# Design review: a minibinder for a bacterial MetQ/NlpA family protein

## The starting design and its site

The starting design was a 63-residue minibinder directed at a bacterial ABC transporter substrate-binding protein of the MetQ/NlpA family.

Target sequence: MKKLLFILGICSVFFANDNVIKIGVTPYPTAMILENVKDIVESEGYKLEIIEFDNYIVPNYALNDGELDANFTQSKPFIDIFNKERGTNLVGVGKIFVSPMGAYSNKLKNIKDLQKGAIIYIPSDSISCDRALELLTKYDIIGFSKDFKGDLKSVLDISYNPLNLTIKEVEAPQLTRTLSEGDLSVINTNYALVAGLNPIKNALIHEDINSKFINVLAVRSGDEKSPKTKALLKAMQSEKMREFLNTNFKDVLLPSF

Starting binder sequence: MKFRESFEELVRDLKEYARFFKKKNGKDTLTPKEIKKLLDFVEDYKDTGYTEELLEELEKLVR

A model of the two together, with the target as the first chain:
């Protein structure tokens, strides 16, 4: 009686990495900020893997695909536009900081000195463009119809421009170069900082703490209250985080927790 | 309303996504699943008119 022995090689090819948190960041400032509270995340029993991206689009693809657990790369409005454009359902959780946008000039000492026909540079991407136009509106430099119904304002939507300003859109990384060219440049703060410009000290006008461009943790829908999300928010909304922002980014990255 | 991206920005993003996968798996190669995700990325930008050029860049990344 011959027994047929069929030996199946059992290959366990899966392992759960439920103790690893993979988070997408930008090299500056969010990578640096998160490194300072990494120990708090790890005290919750996780290994924090901080993954740097040189753009804001790819980390959201990686998050949506399940390759990351979270992103700390973007404001709430950016998530909303990404979701609309890509048919995704990413969720902003927990307010971390506001980074005020500022407007700078090499020529003017006061915003009231802005003259008829002045040249204003603003960011060309749709989100930063809208944000810059809102800042100019807050200081009564330009205005929009009360009946405006779009999601994002553009230069073409301006209905009140008493100084007949020429407003030019420039890619955000190039905006600091426009300081030698025009009268006023509205510059994303991460680029302004690289050029040694501080919105509180150097800007003629800047956003305040009530800005809707609050930087948040981004997760997939359904992960809002997961143990990994809770561990991240515990670190990112900690007193250690608040002290770090207030000490190292005073007047630039304002805690929103 | 759409993100404004030039051809050069799209190529940079495609390379960044590929680099992310290569770093994750510790190899200079891409798996069939990872290639599929890069192809899906290119498909999301088909209305730009750069699809053929982006596929050429993707082919360089998988060699």
């Amino acid at each position: 009686m011959k027994k047929l022995l069929f030996i199946l090689g059992i290959c366990s090819v899966f392992f759960a990495n439920d103790n690893v948190i993979k988070i997408g960041v930008t090299p500056y400032p969010t990578a640096m900020i998160l490194e300072n509270v990494k120990d708090i995340v790890e005290s919750e029993g996780y290994k924090l893997e901080i993954i740097e991206f040189d753009n804001y689009i790819v980390p959201n693809y990686a998050l949506n695909d399940g390759e990351l657990d979270a992103n700390f790369t973007q404001s709430k409005p950016f998530i909303d536009i990404f979701n609309k454009e890509r048919g995704t359902n990413l969720v902003g959780v927990g307010k971390i900081f506001v980074s005020p946008m500022g407007a700078y000039s090499n020529k003017l000492k006061n915003i009231k000195d802005l003259q008829k026909g002045a040249i204003i540079y603003i960011p060309s991407d749709s989100i930063s463009c809208d944000r810059a136009l809102e800042l100019l509106t807050k200081y009564d430099i330009i205005g929009f119809s009360k009946d405006f119904k779009g999601d994002l304002k553009s230069v073409l939507d301006i209905s009140y421009n008493p100084l007949n300003l020429t407003i030019k859109e420039v890619e955000a990384p190039q905006l600091t170069r426009t300081l030698s060219e025009g009268d006023l440049s509205v510059i994303n703060t991460n680029y302004a900082l690289v050029a040694g410009l501080n919105p509180i000290k150097n800007a003629l006008i800047h956003e305040d703490i009530n800005s809707k461009f609050i930087n948040v943790l981004a997760v997939r829908s359904g992960d809002e209250k997961s143990p990994k999300t809770k561990a991240l928010l515990k670190a990112m909304q900690s007193e250690k985080m608040r002290e770090f922002l207030n000490t190292n980014f005073k007047d630039v990255l304002l805690p929103s927790f | 309303m759409k993100f404004r991206e030039s051809f050069e920005e799209l190529v940079r993003d495609l390379k960044e996504y590929a680099r992310f996968f290569k770093k994750k798996n510790g190899k200079d190669t891409l798996t069939p699943k990872e290639i599929k995700k890069l192809l899906d990325f290119v498909e999301d930008y088909k209305d730009t008119g750069y699809t053929e050029e982006l596929l050429e860049e993707l082919e360089k990344l998988v060699r």

Every structure and outcome here came from computer prediction, with nothing measured in a laboratory.

The binder met the target with an N-terminal loop and two helices. In the loop, Phe3 lay against the target's Ile57, Phe78, Ile81, Phe82 and Glu85, while Arg4 paired with target Glu169. The first helix ran past the target's Val58 and Phe53 toward Glu67. The second faced the target's Tyr61, Asp65, Glu67 and Arg86.

Substitutions were all in the binder. Each variant was built on and compared with the reference, meaning the best design up to that point.

## The helical surface around target Tyr61

Changing phenylalanine 41 to glycine sharply decreased predicted affinity. Phe41, in the second helix, had rested against the target's Tyr61, and without it the model could not place the binder reliably. Glycine removes the ring and also makes a helix more flexible, so either effect could have contributed.

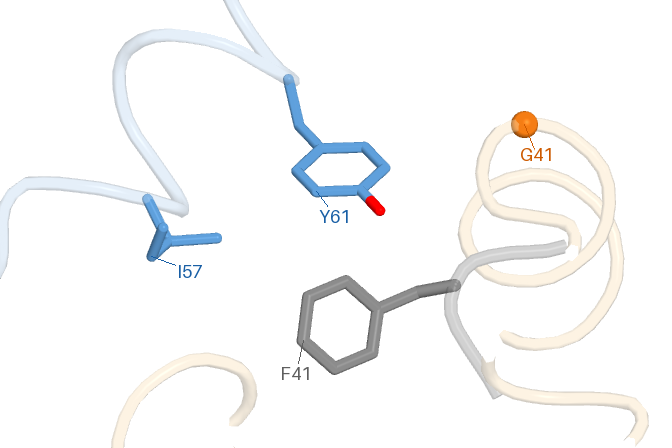
Phenylalanine 41 to glycine, overlaid on the earlier pose near target Ile57 and Tyr61, with the old side chain gray, the new orange and target residues blue. These views use one predicted model apiece and draw its polar contacts as dashes; the discussion ignores those that don't recur across predictions.

With phenylalanine 41 to asparagine, predicted affinity also fell steeply, and no dependable pose emerged. A short polar amide was probably a poor replacement for the broad nonpolar face that had met target Tyr61.

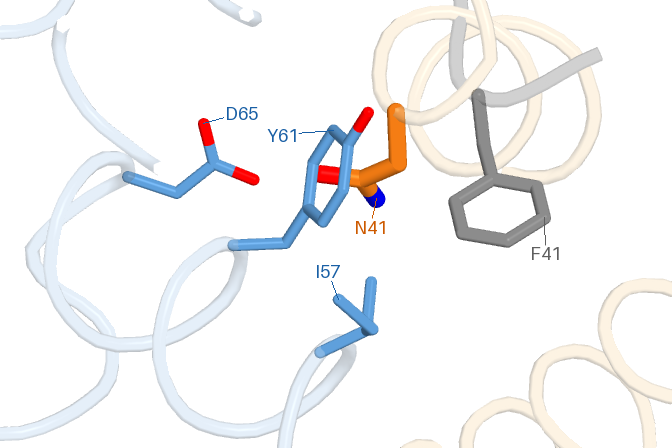
Phenylalanine 41 to asparagine, overlaid on the earlier pose, with target Ile57, Tyr61 and Asp65.

Substituting tyrosine 17 to methionine made the design far less likely to bind, by the model. From the first helix, Tyr17 had covered the target's Val58 and Tyr61 and hydrogen-bonded to Asp65. Methionine offers neither a ring nor a hydroxyl, which may explain why the binder's placement became uncertain.

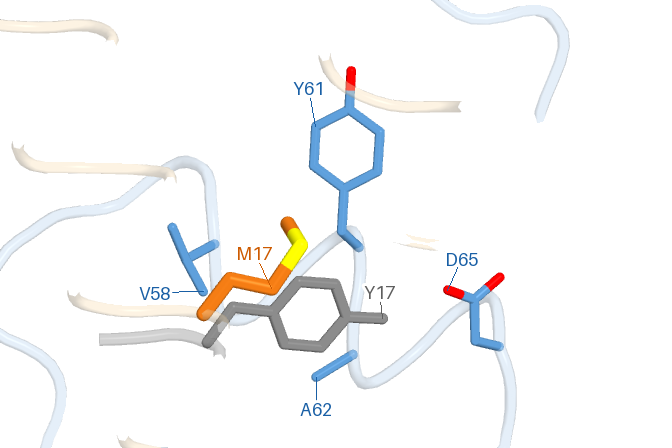
Tyrosine 17 to methionine, with target Val58, Tyr61, Ala62 and Asp65.

## The surface around target Phe53

The substitution of glutamate 16 to methionine was predicted to weaken binding. Glu16, in the first helix, had touched the target's Phe53 and Val58 and hydrogen-bonded to the backbone of Asp54. Methionine kept those neighbors and lay against Asp54 and Asn55 too, but the hydrogen bond was gone. Binder Asp13 gained a bond to target Asn55, while Lys2 slipped off target Glu85. Broader contact apparently did not make up for the lost polar anchor.

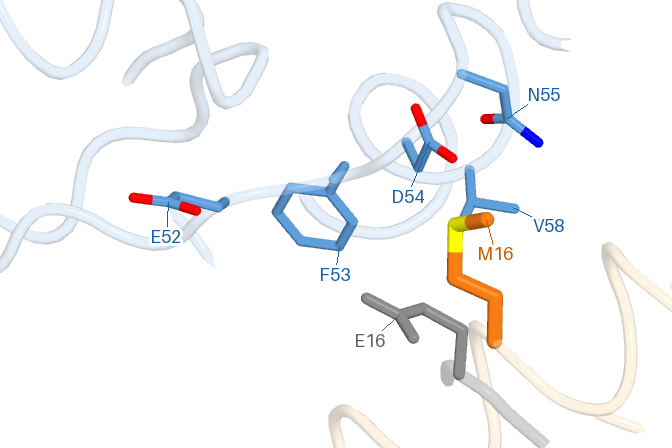
Glutamate 16 to methionine, with target Glu52, Phe53, Asp54, Asn55 and Val58.

For phenylalanine 20 to tyrosine, the model predicted a large decrease in affinity and found no convincing pose. Phe20, a turn further along, had nestled among the target's Ile51, Phe53, Ala62, Glu67 and Leu68. This mostly nonpolar hollow may have lacked the room or the partner for an added hydroxyl.

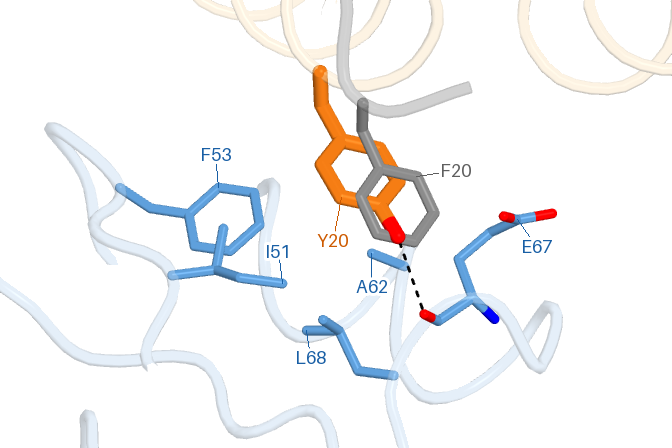
Phenylalanine 20 to tyrosine, with target Ile51, Phe53, Ala62, Glu67 and Leu68.

## The second helix against target Tyr61, Asp65 and Glu67

Taking phenylalanine 41 to alanine was predicted to weaken binding greatly, again leaving the pose unresolved. Alanine favors helices, so flexibility alone was an unlikely explanation at this position. All three replacements pointed toward a need for the ring's bulk against target Tyr61.

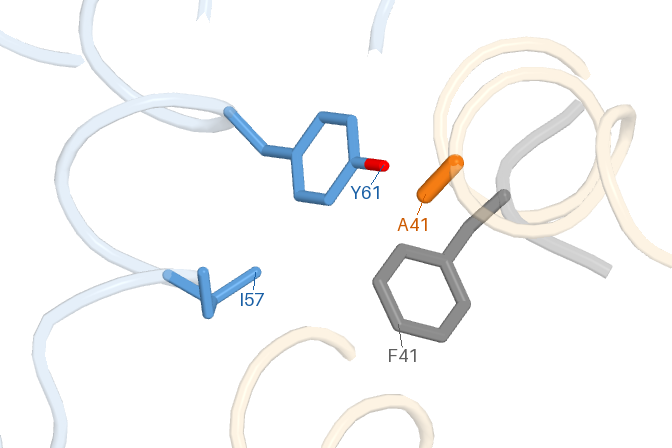
Phenylalanine 41 to alanine, with target Ile57 and Tyr61.

Aspartate 13 to lysine, together with lysine 37 to isoleucine, brought a steep fall in predicted affinity. Asp13, in the first helix, had touched target Val58. Lys37, in the second, had lain along target Asp65 and formed a salt bridge with Glu67. The variant reversed one charge and removed another, and without a reliable pose or separate tests, neither change could be singled out.

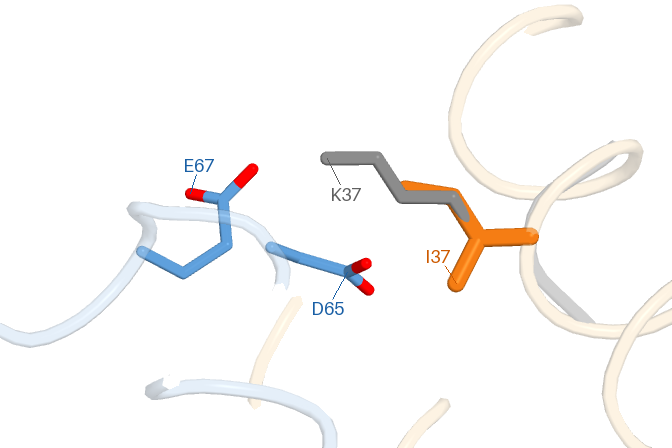
Lysine 37 to isoleucine, overlaid on the earlier pose, with target Asp65 and Glu67.

On its own, lysine 37 to tyrosine left the design much less likely to bind, by the model, with no trustworthy placement. Tyrosine, like isoleucine, cannot form the salt bridge to target Glu67. Both results were consistent with this acidic patch favoring a positive charge at position 37.

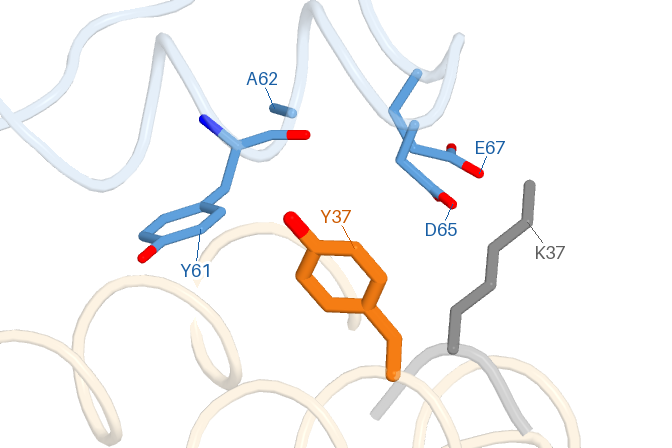
Lysine 37 to tyrosine, with target Tyr61, Ala62, Asp65 and Glu67.

## The first helix beside target Glu67

Predicted affinity decreased when the substitution was phenylalanine 20 to tryptophan. The larger ring kept the target's Phe53, Ala62 and Glu67 and reached Val58, but left Ile51 and Leu68. The binder shifted, bringing its Asp13 into a salt bridge with target Arg86 while Lys2 lost target Glu85 and Phe3 lost target Ile57. As with tyrosine, the hollow seemed to fit plain phenylalanine better.

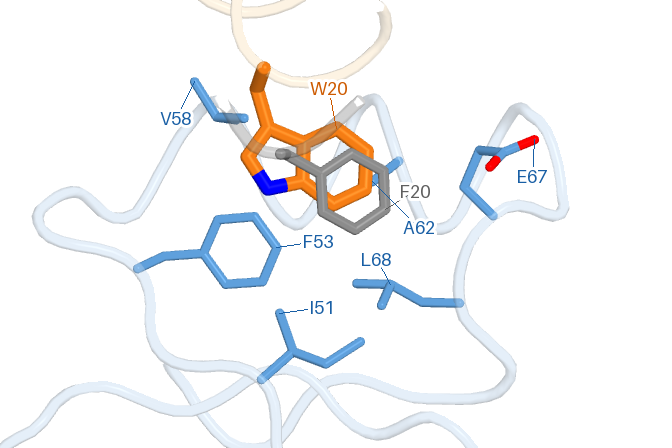
Phenylalanine 20 to tryptophan, with target Ile51, Phe53, Val58, Ala62, Glu67 and Leu68.

Changing phenylalanine 21 to histidine lowered predicted affinity. Phe21 had leaned on the target's Glu67, whereas histidine only grazed Asp65 and Glu67. Binder Lys2 also loosened its contact with target Glu85. The more polar ring probably gave poorer cover to the nonpolar stem of Glu67.

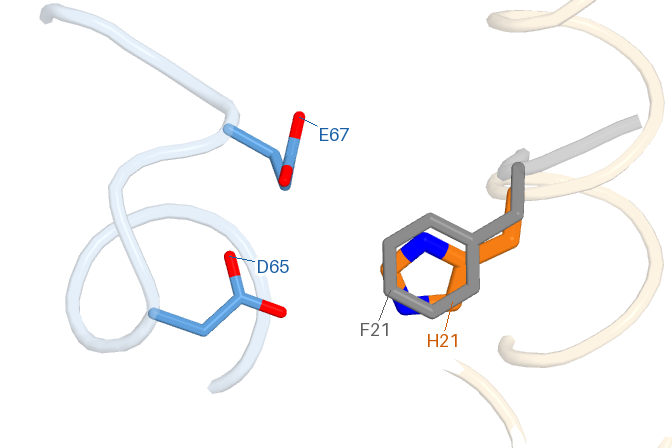
Phenylalanine 21 to histidine, with target Asp65 and Glu67.

A large fall in predicted affinity followed phenylalanine 21 to proline, and the model settled on no clear pose. Proline lacks the backbone hydrogen that a helix needs, so besides giving up the Glu67 contact it may have distorted the segment carrying binder Tyr17 and Phe20.

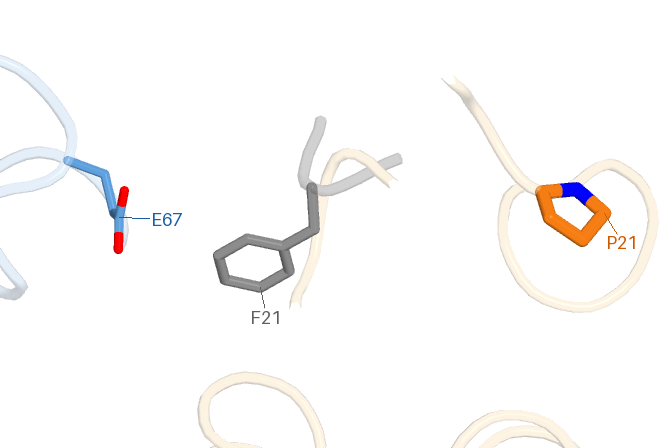
Phenylalanine 21 to proline, overlaid on the earlier pose, with target Glu67.

## The N-terminal loop at target Glu85

Lysine 2 to alanine increased predicted affinity, and this variant became the reference. Lys2 had touched the target's Glu85 and hydrogen-bonded to it through the binder's backbone, with no salt bridge. Alanine stayed against Glu85 but lost that bond. The contacts did not explain the gain, though the long charged side chain appeared dispensable.

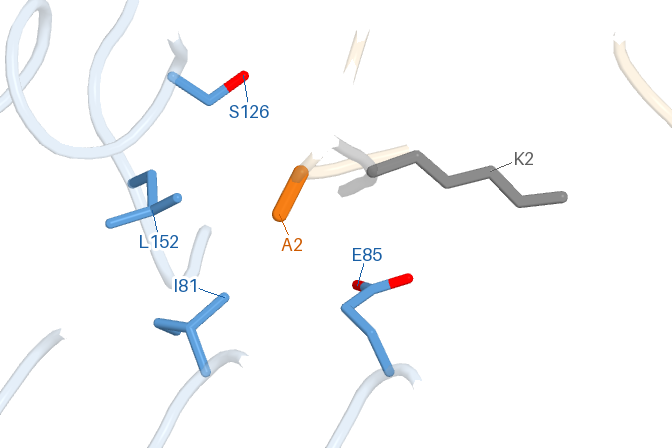
Lysine 2 to alanine, with target Ile81, Glu85, Ser126 and Leu152.

## The first helix over target Asn55 and Val58

On the Ala2 reference, glutamate 16 to leucine was predicted to weaken binding severely. Here Glu16 had contacted the target's Phe53 and Asp54, hydrogen-bonding to the Asp54 backbone and to Asn55. Leucine merely brushed Asn55 and Val58. The binder moved, and although its Asp13 found target Tyr61 and Arg86, Phe3 came away from target Ile57, Phe78 and Ile81. Together with the methionine result, this suggested that hydrogen bonding at position 16 mattered more than nonpolar bulk.

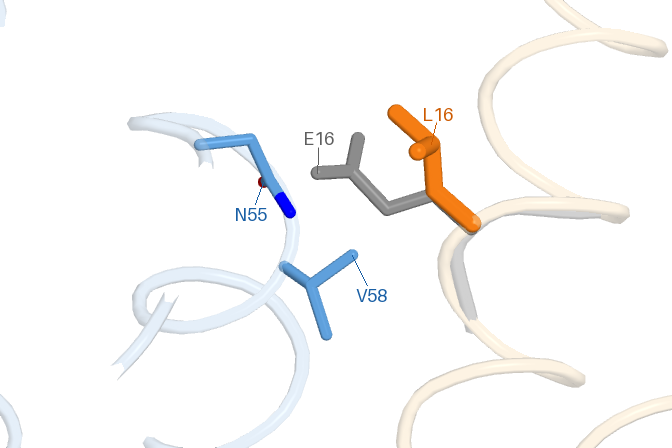
Glutamate 16 to leucine, with the old binder overlaid on the new pose beside target Asn55 and Val58.

Predicted affinity rose with aspartate 13 to methionine, which joined Ala2 in the new reference. Asp13 had hydrogen-bonded to the target's Asn55 and touched Val58. Methionine gave up the bond and settled against both Ile57 and Val58. These nonpolar residues probably suited an uncharged side chain, a reading compatible with the earlier variant that included lysine here.

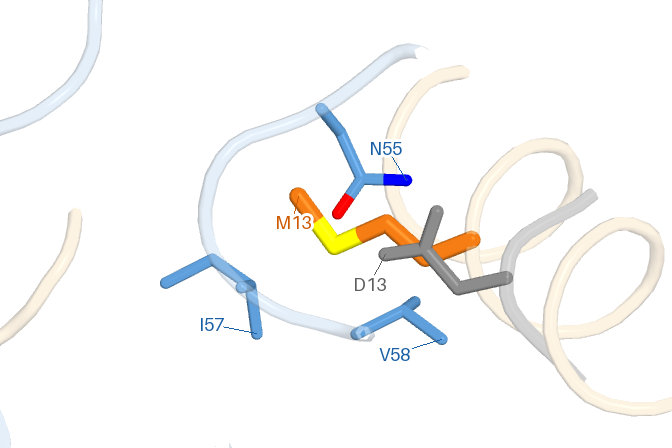
Aspartate 13 to methionine, with target Asn55, Ile57 and Val58.

## Between target Glu67 and the strands

The pairing of phenylalanine 21 to leucine and lysine 24 to methionine was predicted to strengthen binding greatly, and both were kept. Leu21 preserved the contact with target Glu67, so a ring seemed unnecessary there. Lys24 had formed a salt bridge with Glu67, whereas Met24 lay against it and extended to the target's strand residues Lys22 and Ile51.

Farther away, binder Ala2 gained contact with target Glu85 and a backbone hydrogen bond to Ser126. Binder Ser6 bonded to target Glu171, while Glu9 lost its bond to target Ser124. Wider nonpolar coverage may have helped, but neither substitution was tested alone.

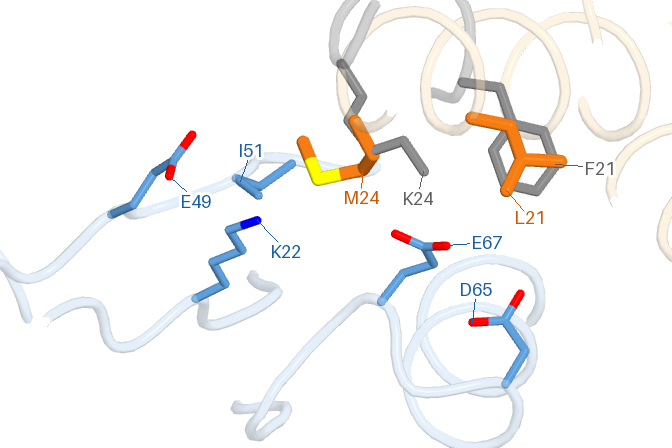
Lysine 24 to methionine and phenylalanine 21 to leucine, with target Lys22, Glu49, Ile51, Asp65 and Glu67.

## The resulting complex

The best design overall carried Ala2, Met13, Leu21 and Met24. Its predicted affinity was far above that of the start, and the model was confident in its interface.

Final binder sequence: MAFRESFEELVRMLKEYARFLKKMNGKDTLTPKEIKKLLDFVEDYKDTGYTEELLEELEKLVR

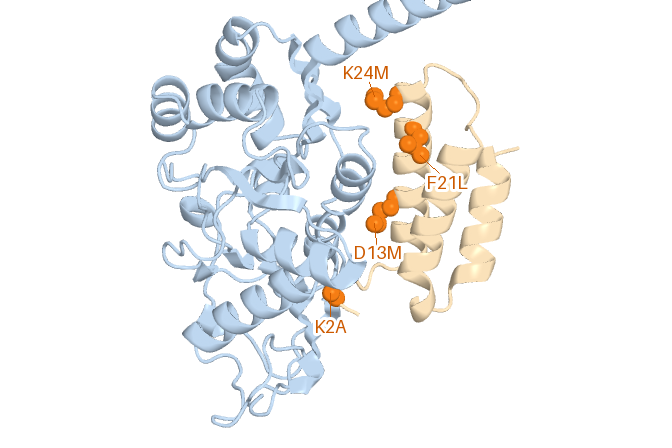
The whole final complex, with the target pale blue, the binder pale orange and side chains that differ from the start as orange spheres.

## What the predictions favored at this site

The predictions favored an aromatic core on the binder: Phe20 in the hollow by target Phe53 and Leu68, Tyr17 across target Val58 and Tyr61 with its hydroxyl at Asp65, and Phe41 against Tyr61. They also favored Glu16 for hydrogen bonds to the target's Asp54 loop, and a positive Lys37 facing target Asp65 and Glu67.

Around that core, the model preferred alanine at position 2, methionine at 13 over target Ile57 and Val58, and leucine at 21 combined with methionine at 24 near target Glu67 and Ile51. Binder Phe3, Arg4, Asp44 and Tyr45 also contacted the target in the final design, but were never varied.

The changes to avoid, by these predictions, were shrinking Phe41, enlarging Phe20, replacing Tyr17 with methionine, making position 16 nonpolar, removing the charge at 37, and putting histidine or proline at 21.